# Minibinder variants against UPF0235 protein Dthio_PD3098

The target is UPF0235 protein Dthio_PD3098 from Desulfonatronospira.

Target sequence: MQADELIMPLRGQGLIRYSDTCMQFLERLDPETWILRVVLKPGADRDEVLGIHAGRLKISVKAPPVDGKANKALCIFLSRSLGIRKKQVWIQRGLQSRNKDLIVSGVAGTVFNALKHVQ

Starting binder: PPLSPSSRRILRRRIRRHQRDLAEDLIRIIRSGDRKLARAHLNFLLFRFDDDDDDGDEDEEFRGDRIFLRNNFKNPDEVIRVLERIIRKLQ

Here is the predicted structure of the unmutated complex.
Amino acid sequence: MQADELIMPLRGQGLIRYSDTCMQFLERLDPETWILRVVLKPGADRDEVLGIHAGRLKISVKAPPVDGKANKALCIFLSRSLGIRKKQVWIQRGLQSRNKDLIVSGVAGTVFNALKHVQ
Amino acid sequence: PPLSPSSRRILRRRIRRHQRDLAEDLIRIIRSGDRKLARAHLNFLLFRFDDDDDDGDEDEEFRGDRIFLRNNFKNPDEVIRVLERIIRKLQ
Repeated sequence: MQADELIMPLRGQGLIRYSDTCMQFLERLDPETWILRVVLKPGADRDEVLGIHAGRLKISVKAPPVDGKANKALCIFLSRSLGIRKKQVWIQRGLQSRNKDLIVSGVAGTVFNALKHVQ
Repeated sequence: PPLSPSSRRILRRRIRRHQRDLAEDLIRIIRSGDRKLARAHLNFLLFRFDDDDDDGDEDEEFRGDRIFLRNNFKNPDEVIRVLERIIRKLQ
């Protein structure tokens, strides 16, 4: 059975196609508000999207995991990557965890196509 | 890219709830005595209240509180009093 997920509506609940992978790291709260599920790798060589790990988008940041620096860097990286304002992205859950649920607000779901999968 | 009035209202409400949660969490952390964690949360809270966006009166509402917290975080009791004021403003 071929994956019917490839024909799912772009704005419906559930999966949004991103390259050849499911966007299981997204959940829609309302038409313009989303939960973005992330696993953060701080202290890396680059700020970048590394792929998907256990249903979360894996993101690295150069900033170290001290004094809230990695959390700031994550929010800034995502705002720049999505082309939105810093205040439209925040960590809703997981300030002290590598597993983070972020709110992204004021955007249509297609904006997340900018988070292309590295591998 | 300008948001519609209804979208801007929803965003503002969500941001204010998030800001209140951050302040409440920081009070708990300060009272626990974990100074390293309190510093990390304070820095993130200040980042979330530091808005370069010129939406006018919203930024001015917390300007004095931000300046105080950035400059006067040596005394936990004073920090808690300011955080409690922020929480009241966000209710």

All structures are predictions, and each effect on binding is computed from them rather than measured.

## Helix 1 and the surface around target W90

The first variant, L11Y, replaces a leucine in binder helix 1 that lies against target Q88 and W90. It ranks far worse than the starting design. The tyrosine touches target K87 and Q88 but not W90, while binder N43 and D53 gain contacts with target D67 and K87, respectively. The larger ring probably cannot occupy the leucine's place beside the tryptophan.

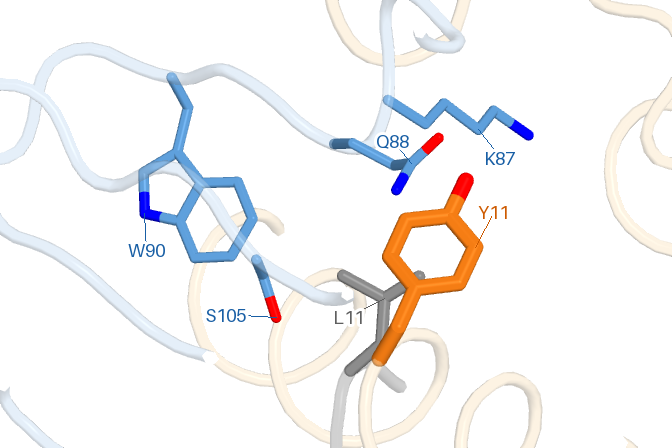
L11Y near target K87, Q88, W90 and S105, with the old side chain in gray, the new one in orange and target residues in blue. These views use one predicted model apiece and draw its polar contacts as dashes; the text follows the consensus of the predictions, so the two can differ.

R14K changes a helix 1 arginine that forms a salt bridge with target D30 and contacts T33 and W90. This variant ranks better and becomes the parent. Lysine keeps the salt bridge and the W90 contact but no longer rests against T33, and binder R39 now meets target D67. A slimmer cation may fit more easily between the aspartate and the ring.

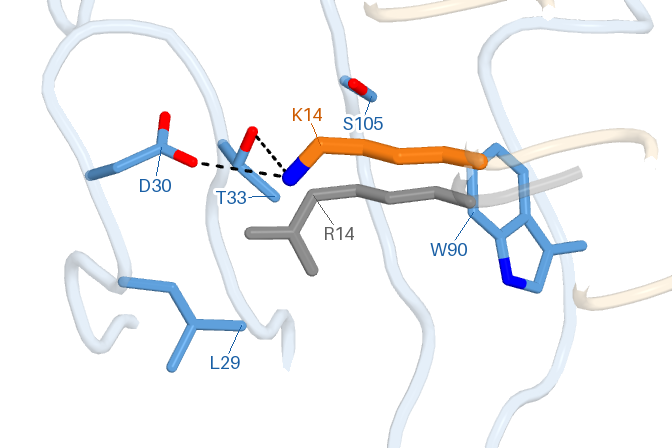
R14K with target L29, D30, T33, W90 and S105.

In the new parent, binder L11 touches target S105 as well as Q88 and W90. With L11D, the design ranks far worse. Aspartate only grazes S105, and binder I15 also loses its contact with W90. A short, charged side chain presumably cannot cover this surface as leucine does.

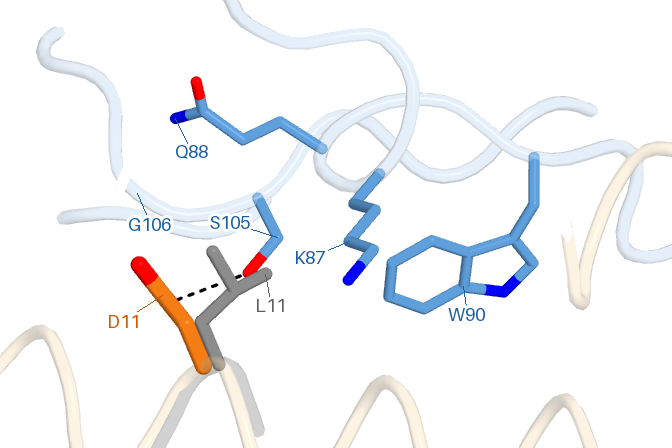
L11D with target K87, Q88, W90, S105 and G106.

## Helix 2 and the target loops at D67 and Q96

L37K puts lysine in place of a helix 2 leucine that rests on target Q96. The ranking is about the same, so the parent is kept. Lysine also reaches Q96, suggesting that its aliphatic stem can stand in for leucine and that a positive charge is tolerated here.

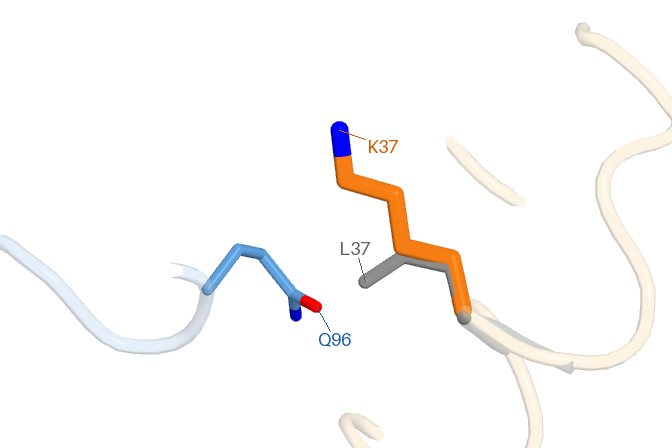
L37K beside target Q96.

A40E lengthens a helix 2 alanine that touches target D67. The variant ranks level with the parent and is not retained. Glutamate maintains the contact despite the like charges, perhaps because its carboxylate can turn toward solvent.

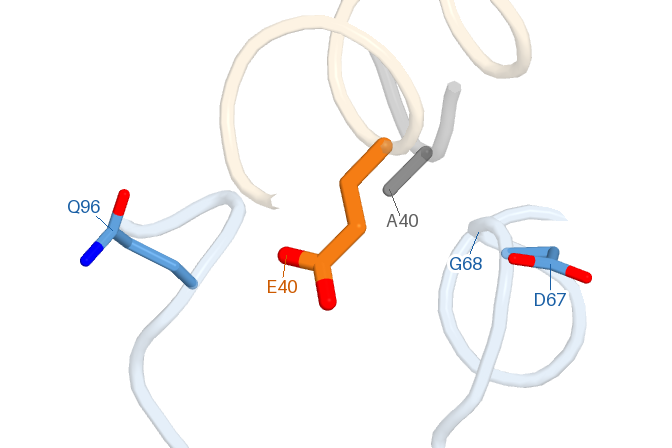
A40E with target D67, G68 and Q96.

L37V shortens the binder leucine next to target Q96. The result ranks better, and V37 joins K14 in the parent. Valine touches the same glutamine, so the contacts do not explain the gain. A compact side chain may simply sit more comfortably against this loop.

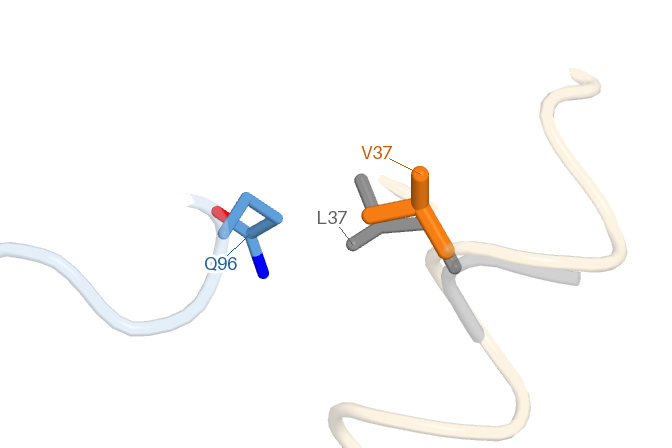
L37V beside target Q96.

## Contacts on and around the target helices

Binder F47, in helix 2, nestles against target K72, C75, I76 and K86, all helical residues. Replacing it in F47I gives a variant that ranks far worse. Isoleucine retains only K72, and a new salt bridge between binder D52 and target K86 does not compensate. The branched side chain probably lacks the reach and breadth to cover C75 and I76.

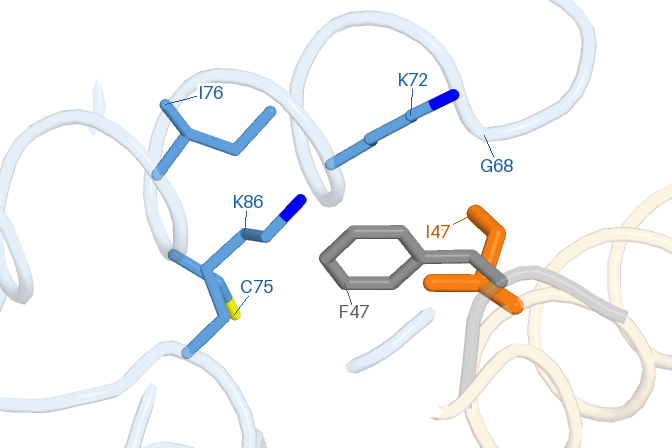
F47I with target G68, K72, C75, I76 and K86.

R39K alters a helix 2 arginine that lies against target D67 and forms a salt bridge with it. The ranking hardly moves, and the parent keeps arginine. Lysine reproduces both interactions, so either cation appears to suit this acidic loop residue.

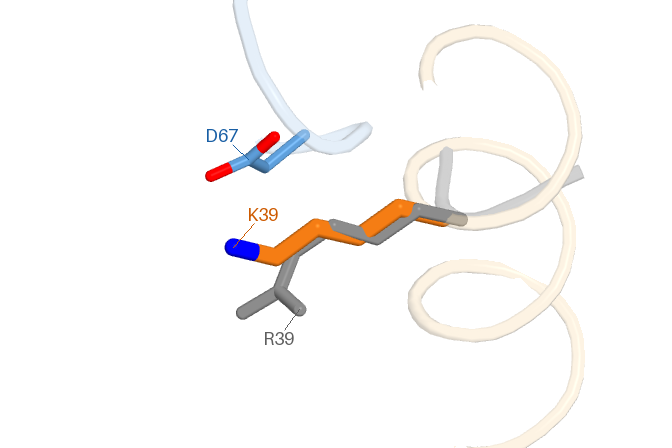
R39K beside target D67.

In helix 1, I15K replaces an isoleucine that contacts target K87 and W90. This variant ranks far worse. The prediction yields no reliable binding arrangement, so the lysine's contacts cannot be assigned. Repulsion from target K87 is a plausible cause.

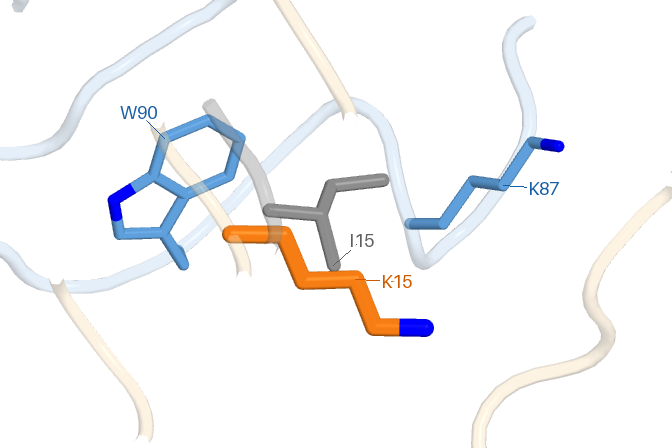
I15K with target K87 and W90.

F47M substitutes a flexible, sulfur-containing chain for the binder ring that contacts target K72, C75, I76 and K86. It ranks far worse than the parent. Methionine, like isoleucine, touches only K72, which suggests that length and hydrophobicity cannot replace a broad, flat surface.

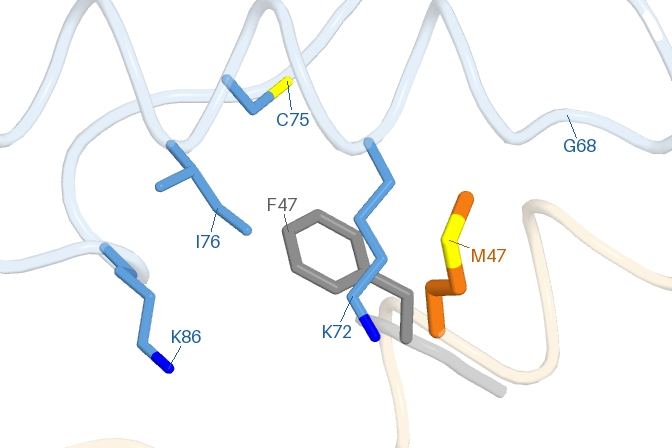
F47M with target G68, K72, C75, I76 and K86.

Binder H41, in helix 2, only brushes target L95 in the parent. The H41I variant ranks far worse. Isoleucine makes no persistent contact with the target, although binder D52 and D55 gain salt bridges to target K86 and K87, respectively. Losing so light a contact does not readily explain so large a drop, and an indirect effect on the seating of helix 2 is possible.

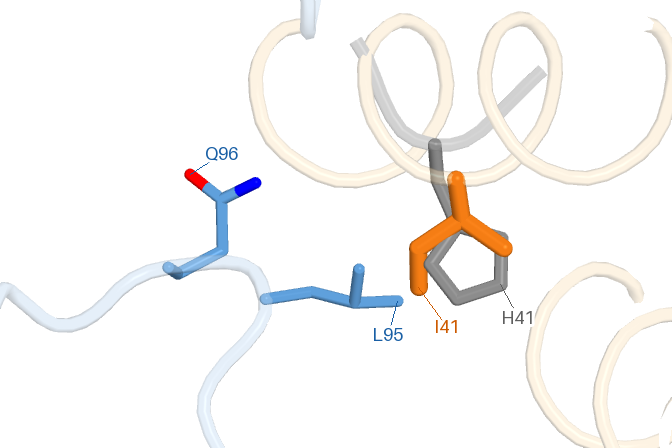
H41I with target L95 and Q96.

F44Y adds a hydroxyl to a helix 2 ring that sits among target N71, C75, I91 and L95. The variant ranks better, and Y44 is carried forward with K14 and V37. Tyrosine preserves all these contacts and forms a hydrogen bond to the backbone of target I91. The gain likely comes from satisfying a polar group on the target strand without giving up the ring's packing.

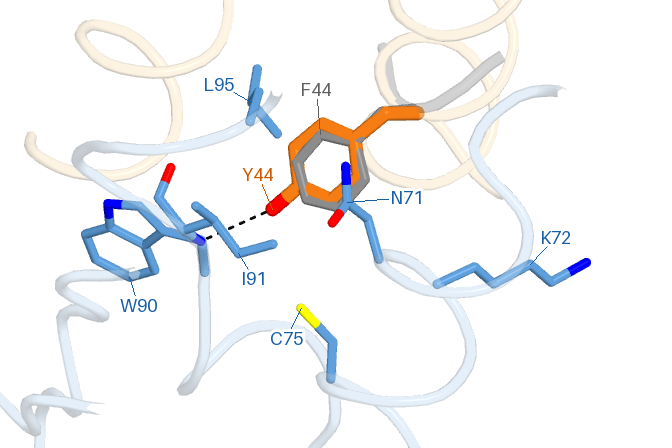
F44Y with target N71, K72, C75, W90, I91 and L95.

In this parent, binder F47 still contacts target K72, C75, I76 and K86. Exchanging it for leucine, F47L, leaves the design ranking far worse. Again only K72 remains in reach, while binder D53 picks up a contact with target R85. The same loss with isoleucine, methionine and leucine points to a need for the phenyl ring's shape.

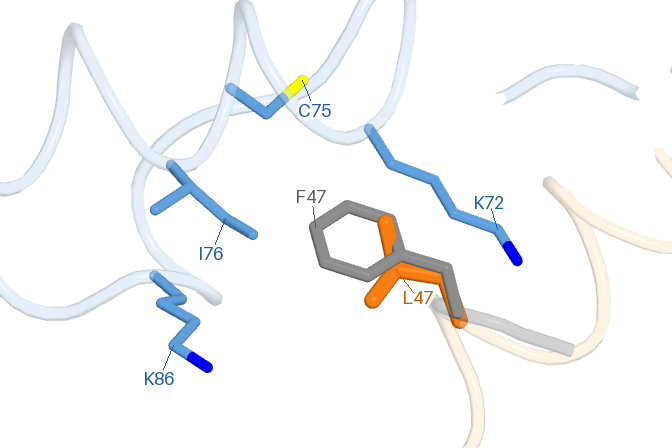
F47L with target K72, C75, I76 and K86.

## Positions along helices 1 and 2

I15N places a small, neutral amide where the binder isoleucine meets target K87 and W90. It ranks about the same as the parent and is not adopted. Asparagine loses W90 but stays against K87 and hydrogen bonds to its backbone, and binder D59 gains a salt bridge to that lysine. These polar interactions may offset the lost packing. Position 15 thus need not be hydrophobic, and the drop with I15K more likely reflects charge or length.

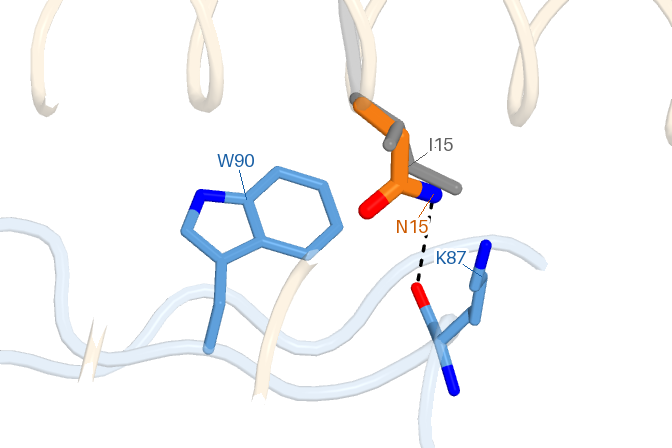
I15N with target K87 and W90.

A40S adds a hydroxyl to the binder alanine adjoining target D67. There is no appreciable change in rank, and alanine stays. Serine keeps the D67 contact and hydrogen bonds to the backbone of target G68. If this site is exposed, the new bond may do little more than replace one to water.

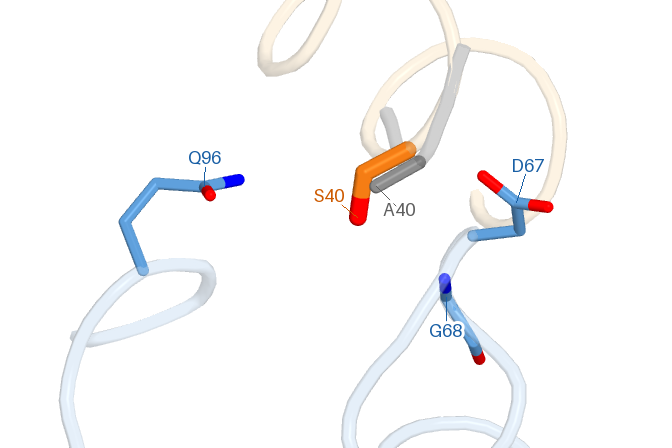
A40S with target D67, G68 and Q96.

D21R reverses the charge of a helix 1 residue that has no lasting contact with the target. The variant ranks alongside the parent, which is unchanged. Arginine just reaches target Q92, probably too lightly to matter.

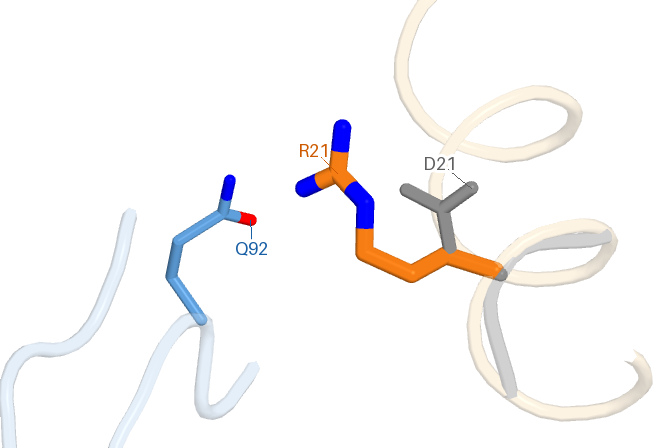
D21R near target Q92.

D25E extends another helix 1 aspartate that does not consistently touch the target. The ranking is essentially unaffected, and the edit is left out. Glutamate also stays clear of the target, consistent with a position outside the interface.

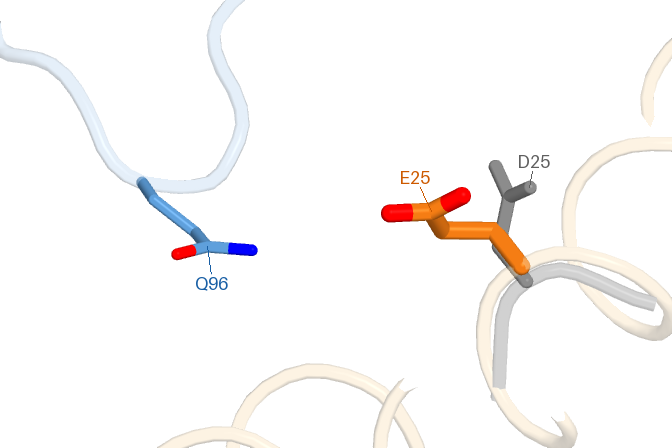
D25E near target Q96.

F47R puts a long, charged side chain in place of the binder ring lying against target K72, C75, I76 and K86. The design ranks far worse. The binder adopts a different pose, in which the arginine makes only glancing contact with target R37. The original site, a nonpolar patch flanked by lysines, probably disfavors a cation, and the phenyl ring is lost as well.

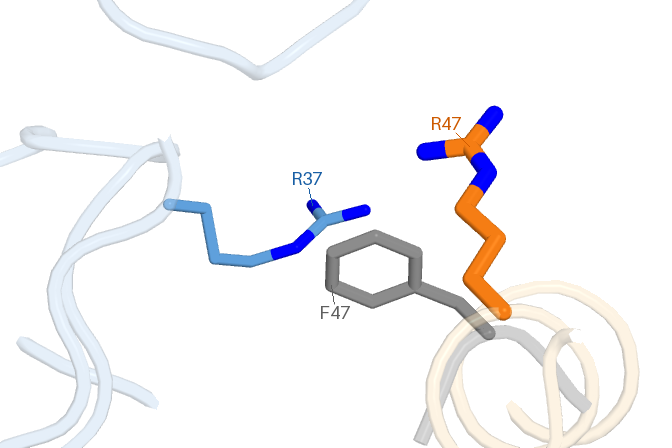
F47R near target R37, with the old binder laid onto the new pose.

S7Q lengthens a helix 1 serine that hydrogen bonds to target E32. The two designs rank about equally, so serine is retained. Glutamine keeps the bond and also lies against E32. Elsewhere, binder L3 moves from target G106 to Q88, and binder D53 and R8 both approach target R85, the latter bringing like charges together. These small gains and losses may cancel.

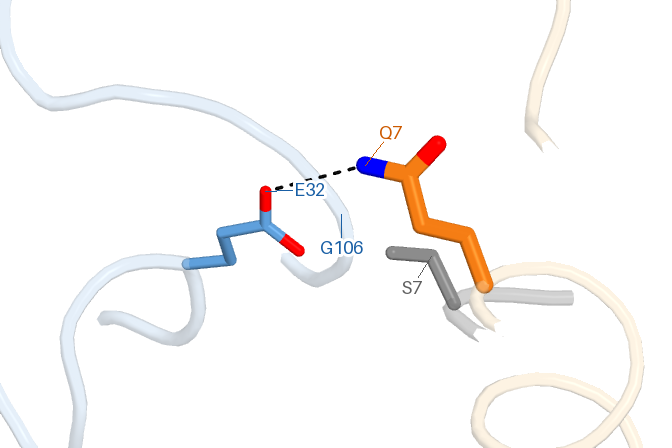
S7Q with target E32 and G106.

## The resulting interface

The best design carries R14K, L37V and F44Y. It ranks far better than the starting binder, and its interface is predicted with confidence.

Final binder: PPLSPSSRRILRRKIRRHQRDLAEDLIRIIRSGDRKVARAHLNYLLFRFDDDDDDGDEDEEFRGDRIFLRNNFKNPDEVIRVLERIIRKLQ

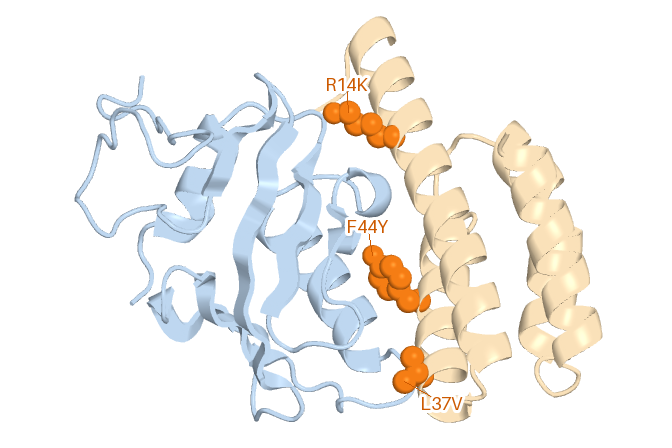
The whole final complex, with the target in pale blue, the binder in pale orange and side chains that differ from the start as orange spheres.

The predictions favor a binder that presents two aromatic rings from helix 2. Position 47 calls for phenylalanine against target K72, C75, I76 and K86, where the aliphatic and cationic replacements all rank far worse. Position 44 favors tyrosine, which combines ring packing with a hydrogen bond to the target I91 backbone. Binder N43 and R48 also bond to the target backbone, at D67 and at K86 and V89, respectively, though neither was varied.

On helix 1, binder L11, K14, I15 and H18 gather around target W90. Leucine is preferred at position 11 over both tyrosine and aspartate. Lysine outranks arginine at position 14, opposite target D30, and in the final model it also hydrogen bonds to target T33. Position 15 accepts isoleucine or asparagine, but lysine should be avoided there, next to target K87.

Toward the edges, the predictions favor a compact valine at binder position 37 and keeping histidine rather than isoleucine at 41. Positions 7, 21, 25, 39 and 40 tolerate the edits tested without benefit. Acidic binder residues pair with target K86 and K87 in the final model, but such salt bridges also appear in variants that rank far worse, so they are not expected to make up for lost packing.